What a LAGLIDADG endonuclease domain asks of a minibinder

The target is a homing endonuclease LAGLIDADG domain-containing protein from the Patescibacteria group, possibly one domain of it.

Target sequence: MLNKKLQQQIVQAKDIDQKARFDCKPGKLTMKNYTVYLVDLVNNDLIKRVIKQHGYPTQKMIGKKGMQAFWLLVQHQDNDINLQKQCLKRCDFEPKNVAFLTDRILLAENKKQKFGTQYMIKNNKLVIRPVVDVKNLNKRRIECDLNTVEEQTKIINKNYAKKLKK

Starting binder sequence: MKRQRIVVSFSIDELGFEPSPVIQPYDVETEGDDSPPAFTDYEGLDDVLEILELLAEKVERMGNPRLERIIKAALAVVRRAMQ

The predicted pose of the binder on its target:
């Protein structure tokens, strides 16, 4: 059964996460970047309380919208890999979200990505971080409902170029 | 001495979620109260203040004293900078 109150709580946390992250820039420790860190710290506690009180969320429990929001909160828990792994294992995330979270965990463990979803900045362009088995990368991506890495790289760089305008 | 590193990681999906930095845990020399580090700039304080006030209300309801102290210390810095 849908837990609407829990869904709303999780969606609210996602909205705060997105507001804090809006127009963040790489580089030095700013008050804005520290605020993002604080948002993630509070959301770490929230996620753990949700799991303790309700169990690992599912689409049945909080709806597709709620589950997309919960995925994003977990995705941003880069300092709690064990939490990310448990949620990846126990939650019924959409295939795209599974791919993103899988790559986040692999990179945190100093391993190559499986799906090429994570990028780095090189010479003012976004370049995918290292990936295993490049030959079959697009097959793996399509199986998770992602576009080809070539198409995605073009899209992300078009959007990133707009943000770089000084 | 502890150091902070901010790593920018971008994730884009068809829903257009904002890309954001991956902020690594940091170690800073503090006076033992989880005080904020020194910042390179204080731009956008109105938005920061709004977010921190929302976090403060949330943490109070959750009942996490350490997070309450951390958020309160950050609020003090922002409010002082806005004077």
């Amino acid at each position: 059964m849908l837990n609407k109150k829990l869904q709303q709580q999780i969606v609210q946390a996602k909205d705060i996460d997105q507001k804090a992250r809006f127009d963040c820039k790489p580089g030095k420790l700013t008050m804005k970047n520290y605020t993002v860190y604080l948002v993630d710290l509070v959301n770490n506690d929230l996620i753990k309380r949700v799991i303790k009180q309700h169990g690992y969320p599912t689409q049945k429990m909080i709806g597709k919208k709620g589950m997309q929001a919960f995925w994003l909160l977990v995705q941003h828990q880069d300092n709690d890999i064990n939490l990310q792994k448990q949620c990846l294992k126990r939650c019924d995330f959409e295939p795209k979200n599974v791919a993103f979270l899988t790559d986040r965990i692999l990179l945190a463990e100093n391993k190559k990505q499986k799906f090429g979803t994570q990028y780095m900045i090189k010479n003012n362009k976004l370049v995918i971080r290292p990936v295993v088995d490049v030959k079959n990368l697009n097959k793996r991506r399509i199986e998770c409902d992602l576009n080809t890495v070539e198409e995605q790289t073009k899209i992300i760089n078009k959007n990133y170029a707009k943000k770089l305008k000084k | 001495m502890k150091r902070q590193r901010i790593v920018v990681s971008f994730s884009i999906d068809e829903l257009g979620f904002e890309p954001s930095p991956v902020i690594q845990p940091y170690d800073v020399e503090t006076e033992g109260d989880d005080s904020p580090p020194a910042f390179t700039d204080y731009e956008g304080l109105d938005d920061v203040l709004e977010i921190l006030e929302l976090l403060a209300e949330k943490v109070e309801r959750m009942g996490n004293p350490r997070l309450e102290r951390i958020i309160k210390a950050a609020l003090a810095v922002v409010r002082r900078a806005m004077q």

All structures and outcomes here come from computed interface scores, and none has been tested by experiment.

Trial 1. The starting design is the first baseline, meaning the best design so far. Four changes are made to the binder: Leu15 to His, Pro36 to Glu, Leu55 to Val and Met62 to Glu. In loops, Leu15 only grazes the target's Gln68 and Pro36 sits against its Tyr34. On helix 1, Leu55 packs against Leu38, Val39 and Val42, while Met62 touches Asp45 and Arg49. How does the set compare?

Result: Predicted affinity is lower, and the baseline stays. His15 gains Trp71 and Phe100, but Glu36 loses Tyr34 and Val55 keeps only Val42. Glu62 forms a salt bridge with Arg49 yet also sits near Asp45, whose like charge may offset the gain.

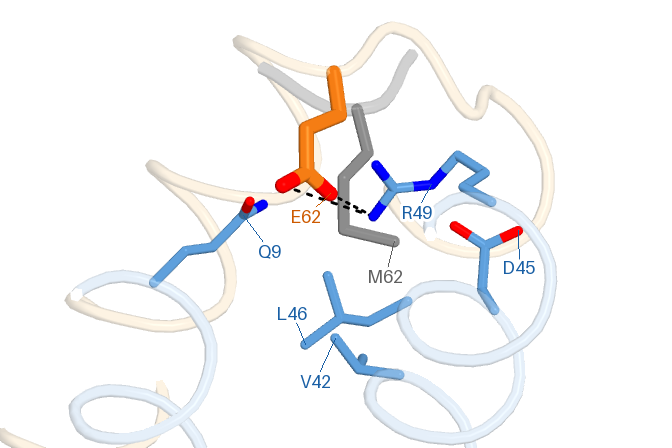
Met62 to Glu, with the old side chain gray, the new one orange and the target's Gln9, Val42, Asp45, Leu46 and Arg49 blue. Dashes in these pictures mark polar contacts in a single prediction; the text follows the consensus of the predictions, so the two can differ.

Trial 2. From the same baseline, Ile6 to Met, Pro36 to Tyr and Val59 to Trp are combined. Ile6, on strand 1, packs on the target's Leu29; Pro36 on Tyr34; Val59, on helix 1, on Val42. Do larger side chains help?

Result: The set is inferior by the score, so the baseline is unchanged. Met6 still meets Leu29, but neither Tyr36 nor Trp59 holds a steady contact. Trp59 is probably too bulky to keep its predecessor's place by Val42.

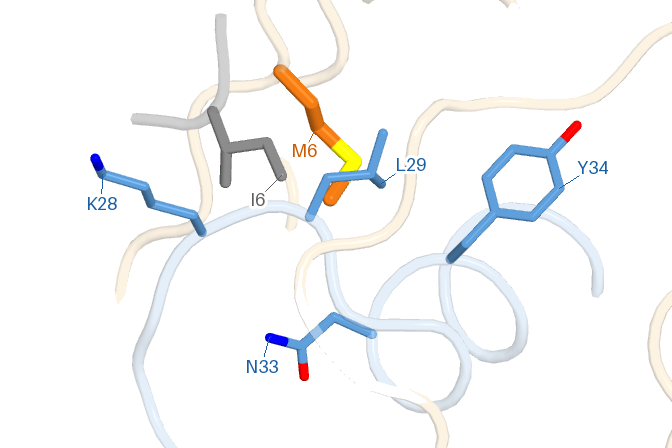
Ile6 to Met, with the old binder laid onto the new pose and the target's Lys28, Leu29, Asn33 and Tyr34.

Trial 3. Phe10 to His, Ile23 to Thr and Thr40 to Asp are made together. Phe10 (strand 1) packs on the target's Ile121. Ile23 (strand 2) packs on Asn33, Val36 and Tyr37, and its backbone hydrogen-bonds to Asn79. Thr40, in a loop, hydrogen-bonds to the backbone of Leu29. What do these more polar residues do?

Result: Predicted affinity is higher, and all three changes enter the new baseline. His10 now touches Lys25 and Pro26, Thr23 touches Arg104, and Asp40 adds Lys28 while keeping its bonds to Leu29. The whole binder shifts, so the contacts don't show which change matters.

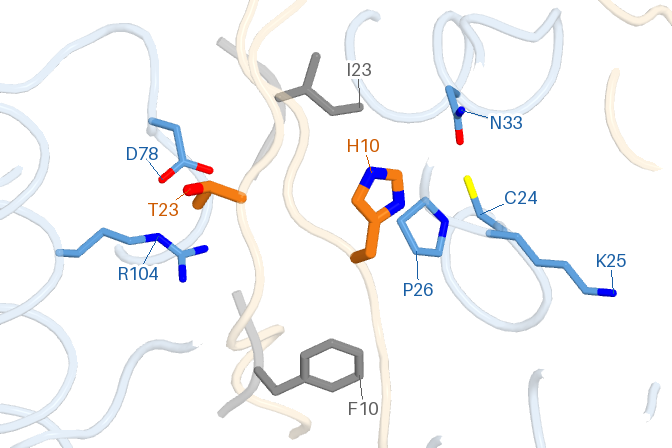
Phe10 to His and Ile23 to Thr, with the old binder laid onto the new pose and the target's Cys24, Lys25, Pro26, Asn33, Asp78 and Arg104.

Trial 4. Ser11 to Lys, Pro25 to Val and Lys58 to Arg are tried. Ser11, in a loop, hydrogen-bonds to the target's Lys163 through its backbone. Pro25 has no steady contact, and Lys58, on helix 1, lies loosely near Ala13, Val42, Asn43 and Leu46. Is there anything to gain?

Result: Predicted affinity is about the same, and the baseline stays. Lys11 swaps the Lys163 bond for contact with Arg21 and Phe22. Arg58 packs on Ala13 and hydrogen-bonds to Asn43, while Val25 remains without contact. Arg58 keeps the positive charge of Lys58, which may be why little changes there.

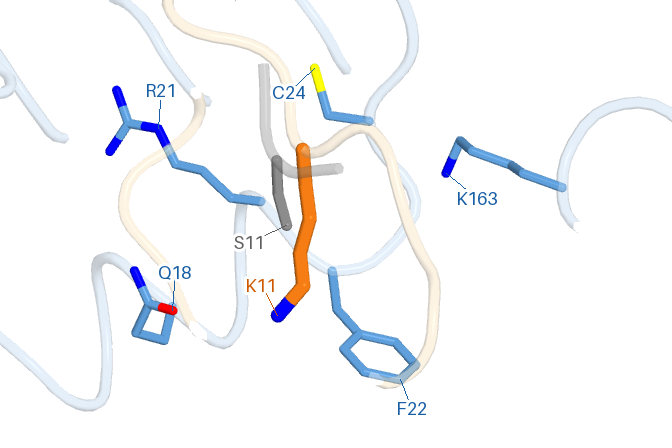
Ser11 to Lys, near the target's Gln18, Arg21, Phe22, Cys24 and Lys163.

Trial 5. Val7 to Glu, Asp41 to Gln and Leu54 to Gln go in together. Val7, on strand 1, packs on the target's Asp78 and bonds through its backbone to Asn79. Asp41 touches Thr30 and pairs backbone to backbone with Met31. Leu54, on helix 1, packs on Ile16. Can these sites accept the new side chains?

Result: The set is inferior by the score and is not carried forward. Glu7 keeps both partners and Gln54 keeps Ile16, but Gln41 loses its bond to Met31. A likely further cost is Glu7's negative charge beside Asp78.

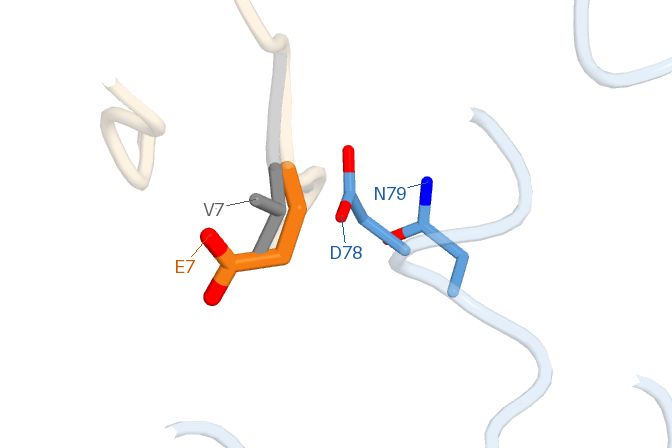
Val7 to Glu, beside the target's Asp78 and Asn79.

Trial 6. Four changes come together: Ile12 to Phe, Phe17 to Ser, Gln24 to Glu and Asp40 to Thr. Ile12, in a loop, packs on the target's Leu126, Ile156 and Tyr160. Phe17 has no steady contact. Gln24 hydrogen-bonds to the backbone of Gly27, and Asp40 holds Lys28 and Leu29. Where does this leave the design?

Result: It scores level with the baseline, which stays. Phe12 reaches Pro26, Leu126, Asn159, Tyr160 and Lys163; Glu24 keeps its bond to Gly27 and touches Pro26. Ser17 touches nothing steadily, and Thr40 only grazes Lys28. Phe12's wider nonpolar contact may balance the loss at position 40.

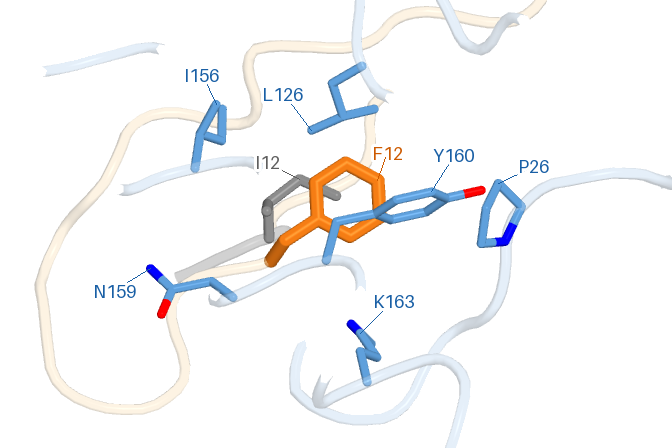
Ile12 to Phe, among the target's Pro26, Leu126, Ile156, Asn159, Tyr160 and Lys163.

Trial 7. Arg5 to Tyr, Ile12 to Val, Glu18 to Arg and Tyr26 to Met are made. Arg5 grazes the target's Asn79, and Ile12 has the contacts given in trial 6. Glu18 brushes Gln18, Leu72 and His76. Tyr26, on strand 2, packs on Lys28 and Leu29 and hydrogen-bonds to Asn33 and the backbone of Gly27. Is the mix an improvement?

Result: Predicted affinity is lower, and the baseline holds. Tyr5 still only grazes the target, Val12 loses Tyr160, and Arg18 gains Phe22 and a backbone bond to Gln18. Met26 keeps only Leu29; it lacks the hydroxyl of Tyr, a probable part of the cost.

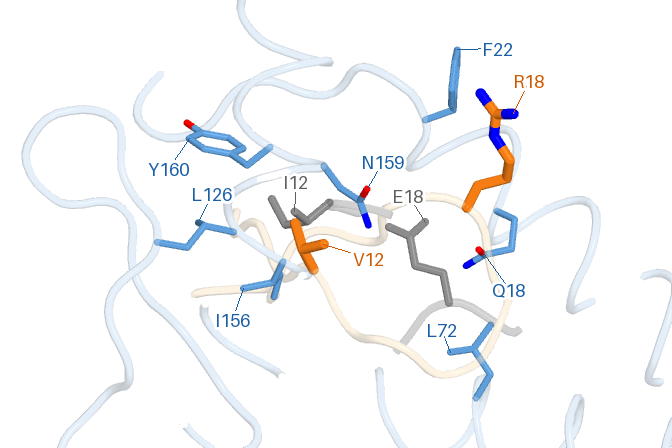
Ile12 to Val and Glu18 to Arg, with the target's Gln18, Phe22, Leu72, Leu126, Ile156, Asn159 and Tyr160.

Trial 8. Glu18 to Pro, Phe39 to Val, Val48 to Asp and Leu55 to Gln are combined. Glu18 is loosely placed, as before. Phe39, in a loop, packs on the target's Leu29, Thr30, Met31 and Tyr34. Val48 packs on Met31 and Lys32, and Leu55 on Leu38, Val39 and Val42. Can new polar contacts pay for the nonpolar ones?

Result: Predicted affinity is far lower, and the baseline stays. Asp48 does gain a salt bridge with Lys32 and a hydrogen bond to Thr35, and Pro18 meets Pro26. But Val39 has no steady contact and Gln55 keeps only Val42. The lost nonpolar contact probably outweighs the gains.

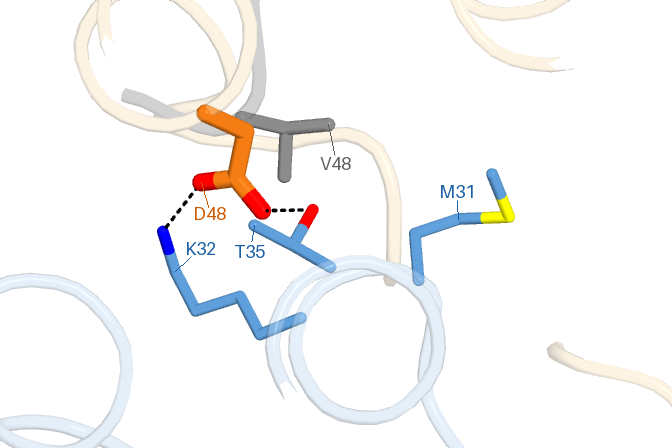
Val48 to Asp, with the target's Met31, Lys32 and Thr35.

Trial 9. Ser9 to Ala, Asp13 to Glu and Gly16 to Tyr are tried. Ser9, on strand 1, hydrogen-bonds to the target's Arg21, Asp78 and Arg104. Asp13 grazes Asn159 and Gly16 grazes Gln18, both from a loop. Does the design tolerate this?

Result: The set is inferior by the score, leaving the baseline as it was. Glu13 packs on Phe22, and Tyr16 finds no steady partner. Ala9 loses every hydrogen bond; its side chain cannot form any, which likely contributes.

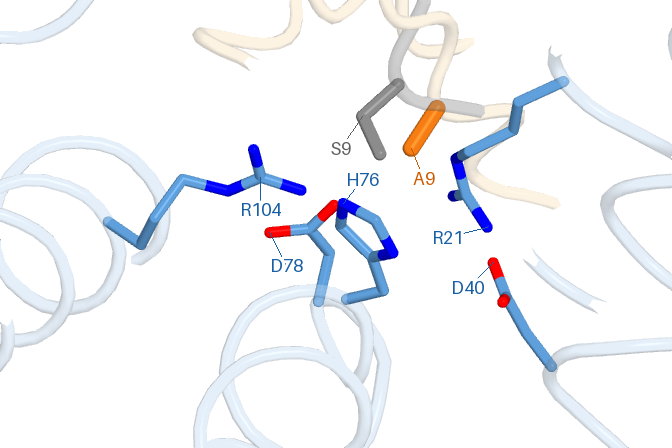
Ser9 to Ala, near the target's Arg21, Asp40, His76, Asp78 and Arg104.

Trial 10. Pro19 to Glu, Ser20 to Ala and Ile51 to Ala are made. Pro19 packs on the target's Trp71 and Phe100. Ser20 touches and hydrogen-bonds to His76, and its backbone bonds to Arg104. Ile51, on helix 1, packs on Lys19, Ala20 and Thr35. What does trimming cost?

Result: Almost nothing: predicted affinity is about the same, and the baseline stays. Glu19 keeps both partners, and Ala20 keeps His76 contact and the backbone bond. Ala51 only grazes Thr35. The surviving contacts in the loop may explain the small effect.

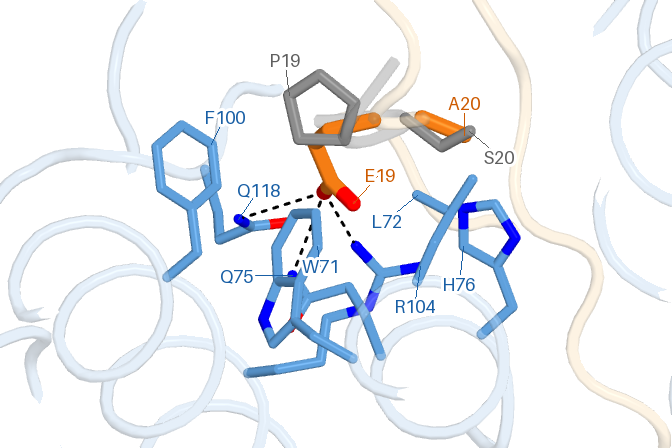
Pro19 to Glu and Ser20 to Ala, with the target's Trp71, Leu72, Gln75, His76, Phe100, Arg104 and Gln118.

Trial 11. Glu14 to Thr, Tyr26 to Lys, Pro36 to Asp and Ile71 to Val are combined. Glu14 grazes the target's Phe22. Tyr26 holds Gly27, Lys28, Leu29 and Asn33; Pro36 packs on Tyr34; Ile71, on helix 2, packs on Leu38. How does it fare?

Result: Predicted affinity is lower, and nothing is carried forward. Thr14, Lys26 and Asp36 all lack steady contacts, and Val71 only grazes Leu38 and Val42. Losing the aromatic ring at position 26 is a plausible contributor.

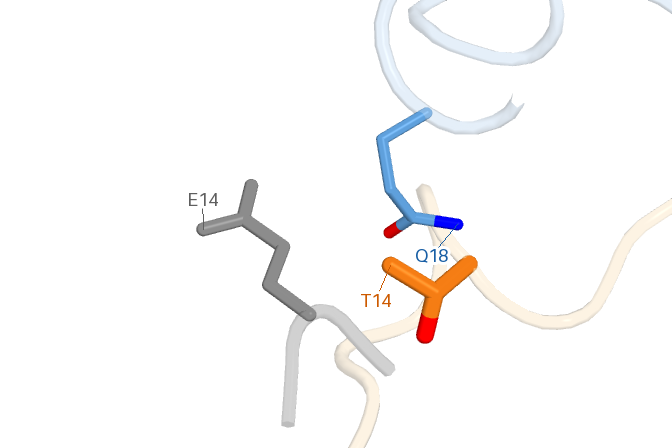
Glu14 to Thr, with the old binder laid onto the new pose and the target's Gln18.

Trial 12. The changes are Ile6 to Lys, Pro21 to Leu, Lys58 to Asn and Met62 to Gly. In the current baseline, Ile6 packs on the target's Tyr37. Pro21 pairs backbone to backbone with Tyr119 and touches Ile156. Lys58 is loosely placed, and Met62 packs on Asp45, Leu46 and Arg49. Do the replacements hold on?

Result: Not well; the design is inferior by the score, and the baseline stays. Lys6 loses steady contact, Leu21 moves to Pro26, Asn58 grazes Gln12 and Ile16, and Gly62 barely reaches Arg49. Glycine has no side chain to pack, a likely part of the loss.

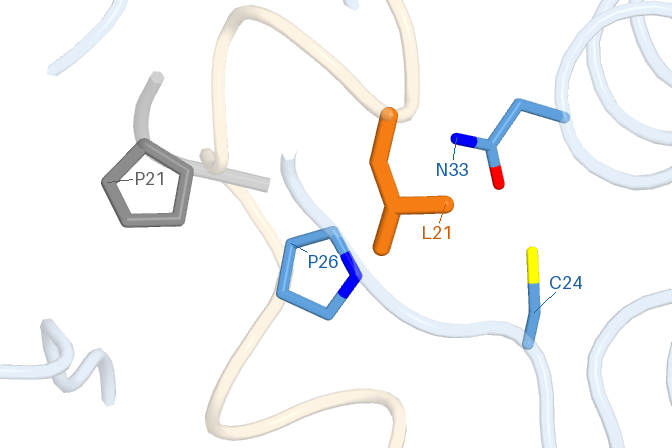
Pro21 to Leu, with the old binder laid onto the new pose and the target's Cys24, Pro26 and Asn33.

Trial 13. Phe17 to Ser, Pro19 to Ile, Tyr42 to Leu and Ile51 to Tyr are made. Phe17 has no steady contact, and Tyr42 grazes the target's Met31. Pro19 packs on Trp71 and Phe100, and Ile51 on Lys19, Ala20 and Thr35. Does a larger residue at 51 pay off?

Result: Predicted affinity is essentially level, so the baseline stays. Tyr51 keeps its partners and adds a hydrogen bond to the backbone of Lys19. Ile19 keeps only Phe100, Ser17 grazes Gln18, and Leu42 has no steady contact. The new bond may be offset by backbone bonds lost at Asp40 and Asp41.

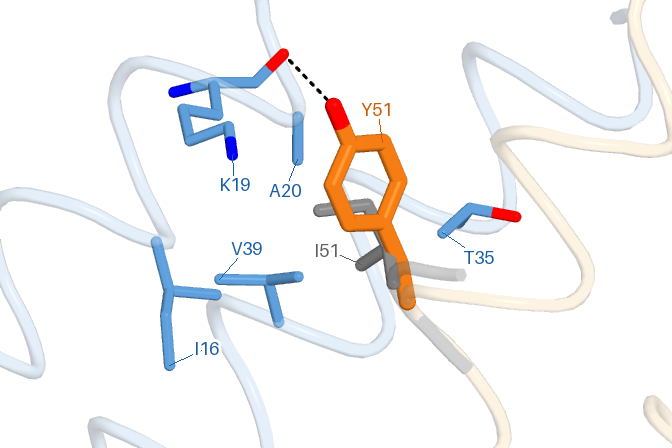
Ile51 to Tyr, with the target's Ile16, Lys19, Ala20, Thr35 and Val39.

Trial 14. Ile6 to Asp, Tyr26 to Glu and Leu67 to Trp are combined. Ile6 packs on the target's Tyr37, and Tyr26 holds Gly27, Lys28, Leu29 and Asn33. Leu67, on helix 2, packs on Leu41, Val42 and Asp45. Can the interface absorb all three?

Result: Predicted affinity is far lower, and the baseline stays. The model cannot place the binder with confidence, so new contacts cannot be read. Negative charges replacing nonpolar or aromatic contact are one likely cause, and the bulk of Trp67 another.

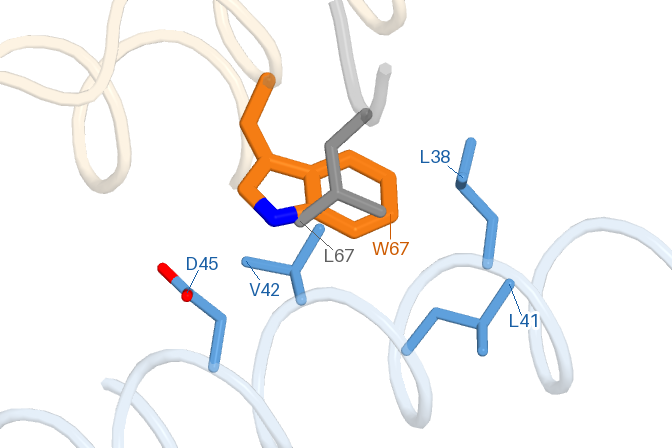
Leu67 to Trp, with the target's Leu38, Leu41, Val42 and Asp45.

Trial 15. Glu18 to Gln, Phe39 to Pro and Tyr42 to Arg are tried. Glu18 and Tyr42 make only loose contacts, while Phe39 packs on the target's Leu29, Thr30, Met31 and Tyr34. Is the aromatic ring at 39 replaceable?

Result: The set is inferior by the score, and the baseline is kept. Pro39 only grazes Met31, while Gln18 and Arg42 hold nothing steadily. The smaller, non-aromatic Pro39 probably accounts for part of the drop.

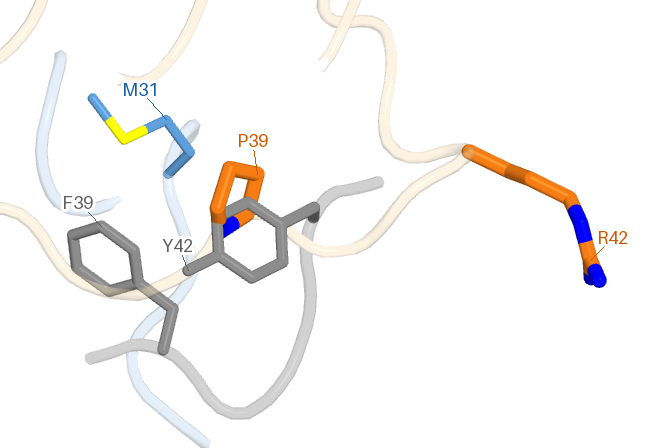
Phe39 to Pro and Tyr42 to Arg, with the old binder laid onto the new pose and the target's Met31.

Trial 16. Ile6 to Leu, Pro19 to Ser and Leu55 to Ala are made. Ile6 packs on the target's Tyr37, Pro19 on Trp71 and Phe100, and Leu55 on Leu38, Val39 and Val42. What happens when two contacts shrink and one is reshaped?

Result: The score barely moves, and the baseline stays. Leu6 touches both Tyr34 and Tyr37, whereas Ser19 and Ala55 make only loose contacts. Leu6's extra nonpolar contact may compensate for those losses.

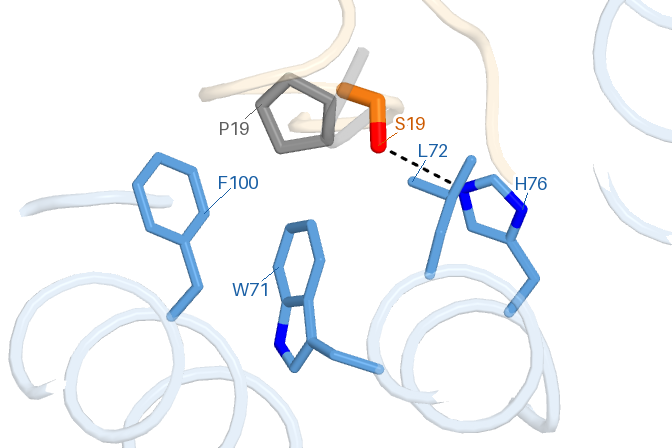
Pro19 to Ser, with the target's Trp71, Leu72, His76 and Phe100.

Trial 17. Ser11 to Lys, Ile12 to Val, Glu14 to Asp and Val78 to Ala are combined. Ser11 bonds through its backbone to the target's Lys163. Ile12 packs on Leu126, Ile156 and Tyr160, Glu14 grazes Phe22, and Val78, on helix 2, packs on Met31. Do these modest swaps add up?

Result: Predicted affinity is higher, and all four changes join the new baseline. Lys11 keeps its backbone bond, touches Arg21 and hydrogen-bonds to Gln18. Val12 and Ala78 keep their partners. Asp14 packs on Lys163 and forms a salt bridge with Lys166, an opposite-charge pairing that may help, though no single change is isolated.

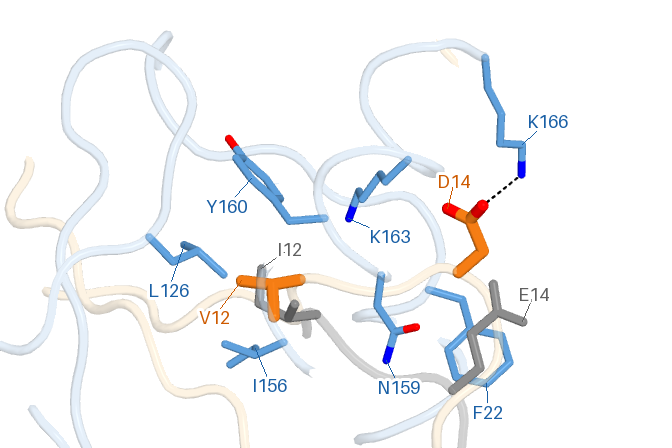
Ile12 to Val and Glu14 to Asp, with the target's Phe22, Leu126, Ile156, Asn159, Tyr160, Lys163 and Lys166.

Trial 18. Arg5 to His, Leu15 to Met and Asp40 to Ala are tried on the new baseline. Arg5 grazes the target's Asn79, and Leu15 has no steady contact. Asp40 packs on Lys28 and Leu29 and hydrogen-bonds to the backbone of Leu29. Is Asp40's side chain needed?

Result: Seemingly not much, since predicted affinity is about the same; the baseline stays. Ala40 keeps Lys28 and the backbone-to-backbone bond with Leu29. His5 grazes Asn79 and Met15 grazes Lys162. That retained backbone bond may explain the small effect.

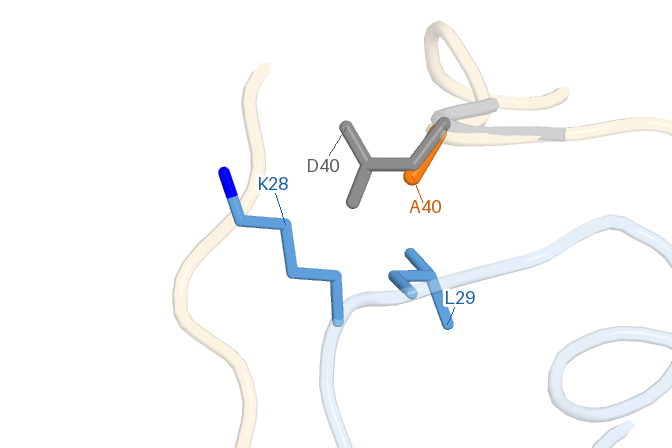
Asp40 to Ala, with the target's Lys28 and Leu29.

The best design overall is the one from trial 17, which also carries the three changes from trial 3. Its predicted affinity is far higher than that of the starting design.

Final binder sequence: MKRQRIVVSHKVDDLGFEPSPVTQPYDVETEGDDSPPAFDDYEGLDDVLEILELLAEKVERMGNPRLERIIKAALAVARRAMQ

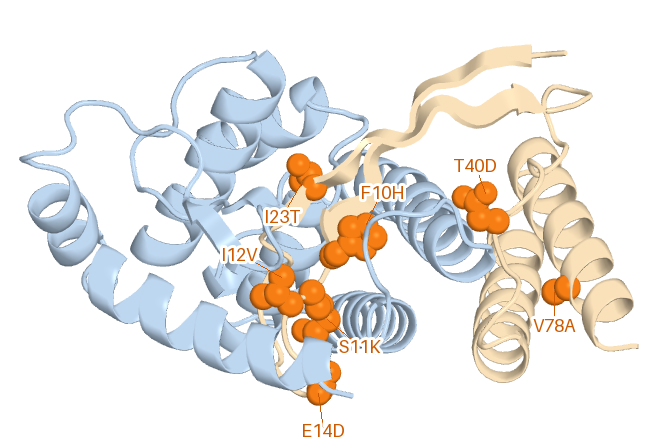
The whole final complex, with the target pale blue, the binder pale orange and the side chains that differ from the start shown as orange spheres.

What does this target want from a binder? The predictions favor an aromatic residue at 39, against the target's Leu29 to Met31 and Tyr34, and tyrosine at 26, which combines packing with hydrogen bonds. Every replacement tried at either position came in a set that scored lower. Position 6 favors a nonpolar Ile or Leu near Tyr34 and Tyr37; Lys and Asp appear only in losing sets. Pro36 is best kept against Tyr34, and Met62 beside Asp45 and Arg49. At position 55, facing Leu38, Val39 and Val42, a nonpolar residue looks safer than Gln, though even Ala is tolerated. Ser9 seems worth keeping for its hydrogen bonds.

Near Lys163 and Lys166, an acidic residue at 14 is a reasonable choice, but its benefit is not isolated. Positions 17, 19 and 51 accept varied residues with little predicted effect. What to avoid is negative charge beside Asp45 or Asp78, bulky Trp at 59 or 67, and polar replacements where nonpolar contact carries the interface. Most of these lessons come from changes made together, so each is a lead to test alone, not a settled rule.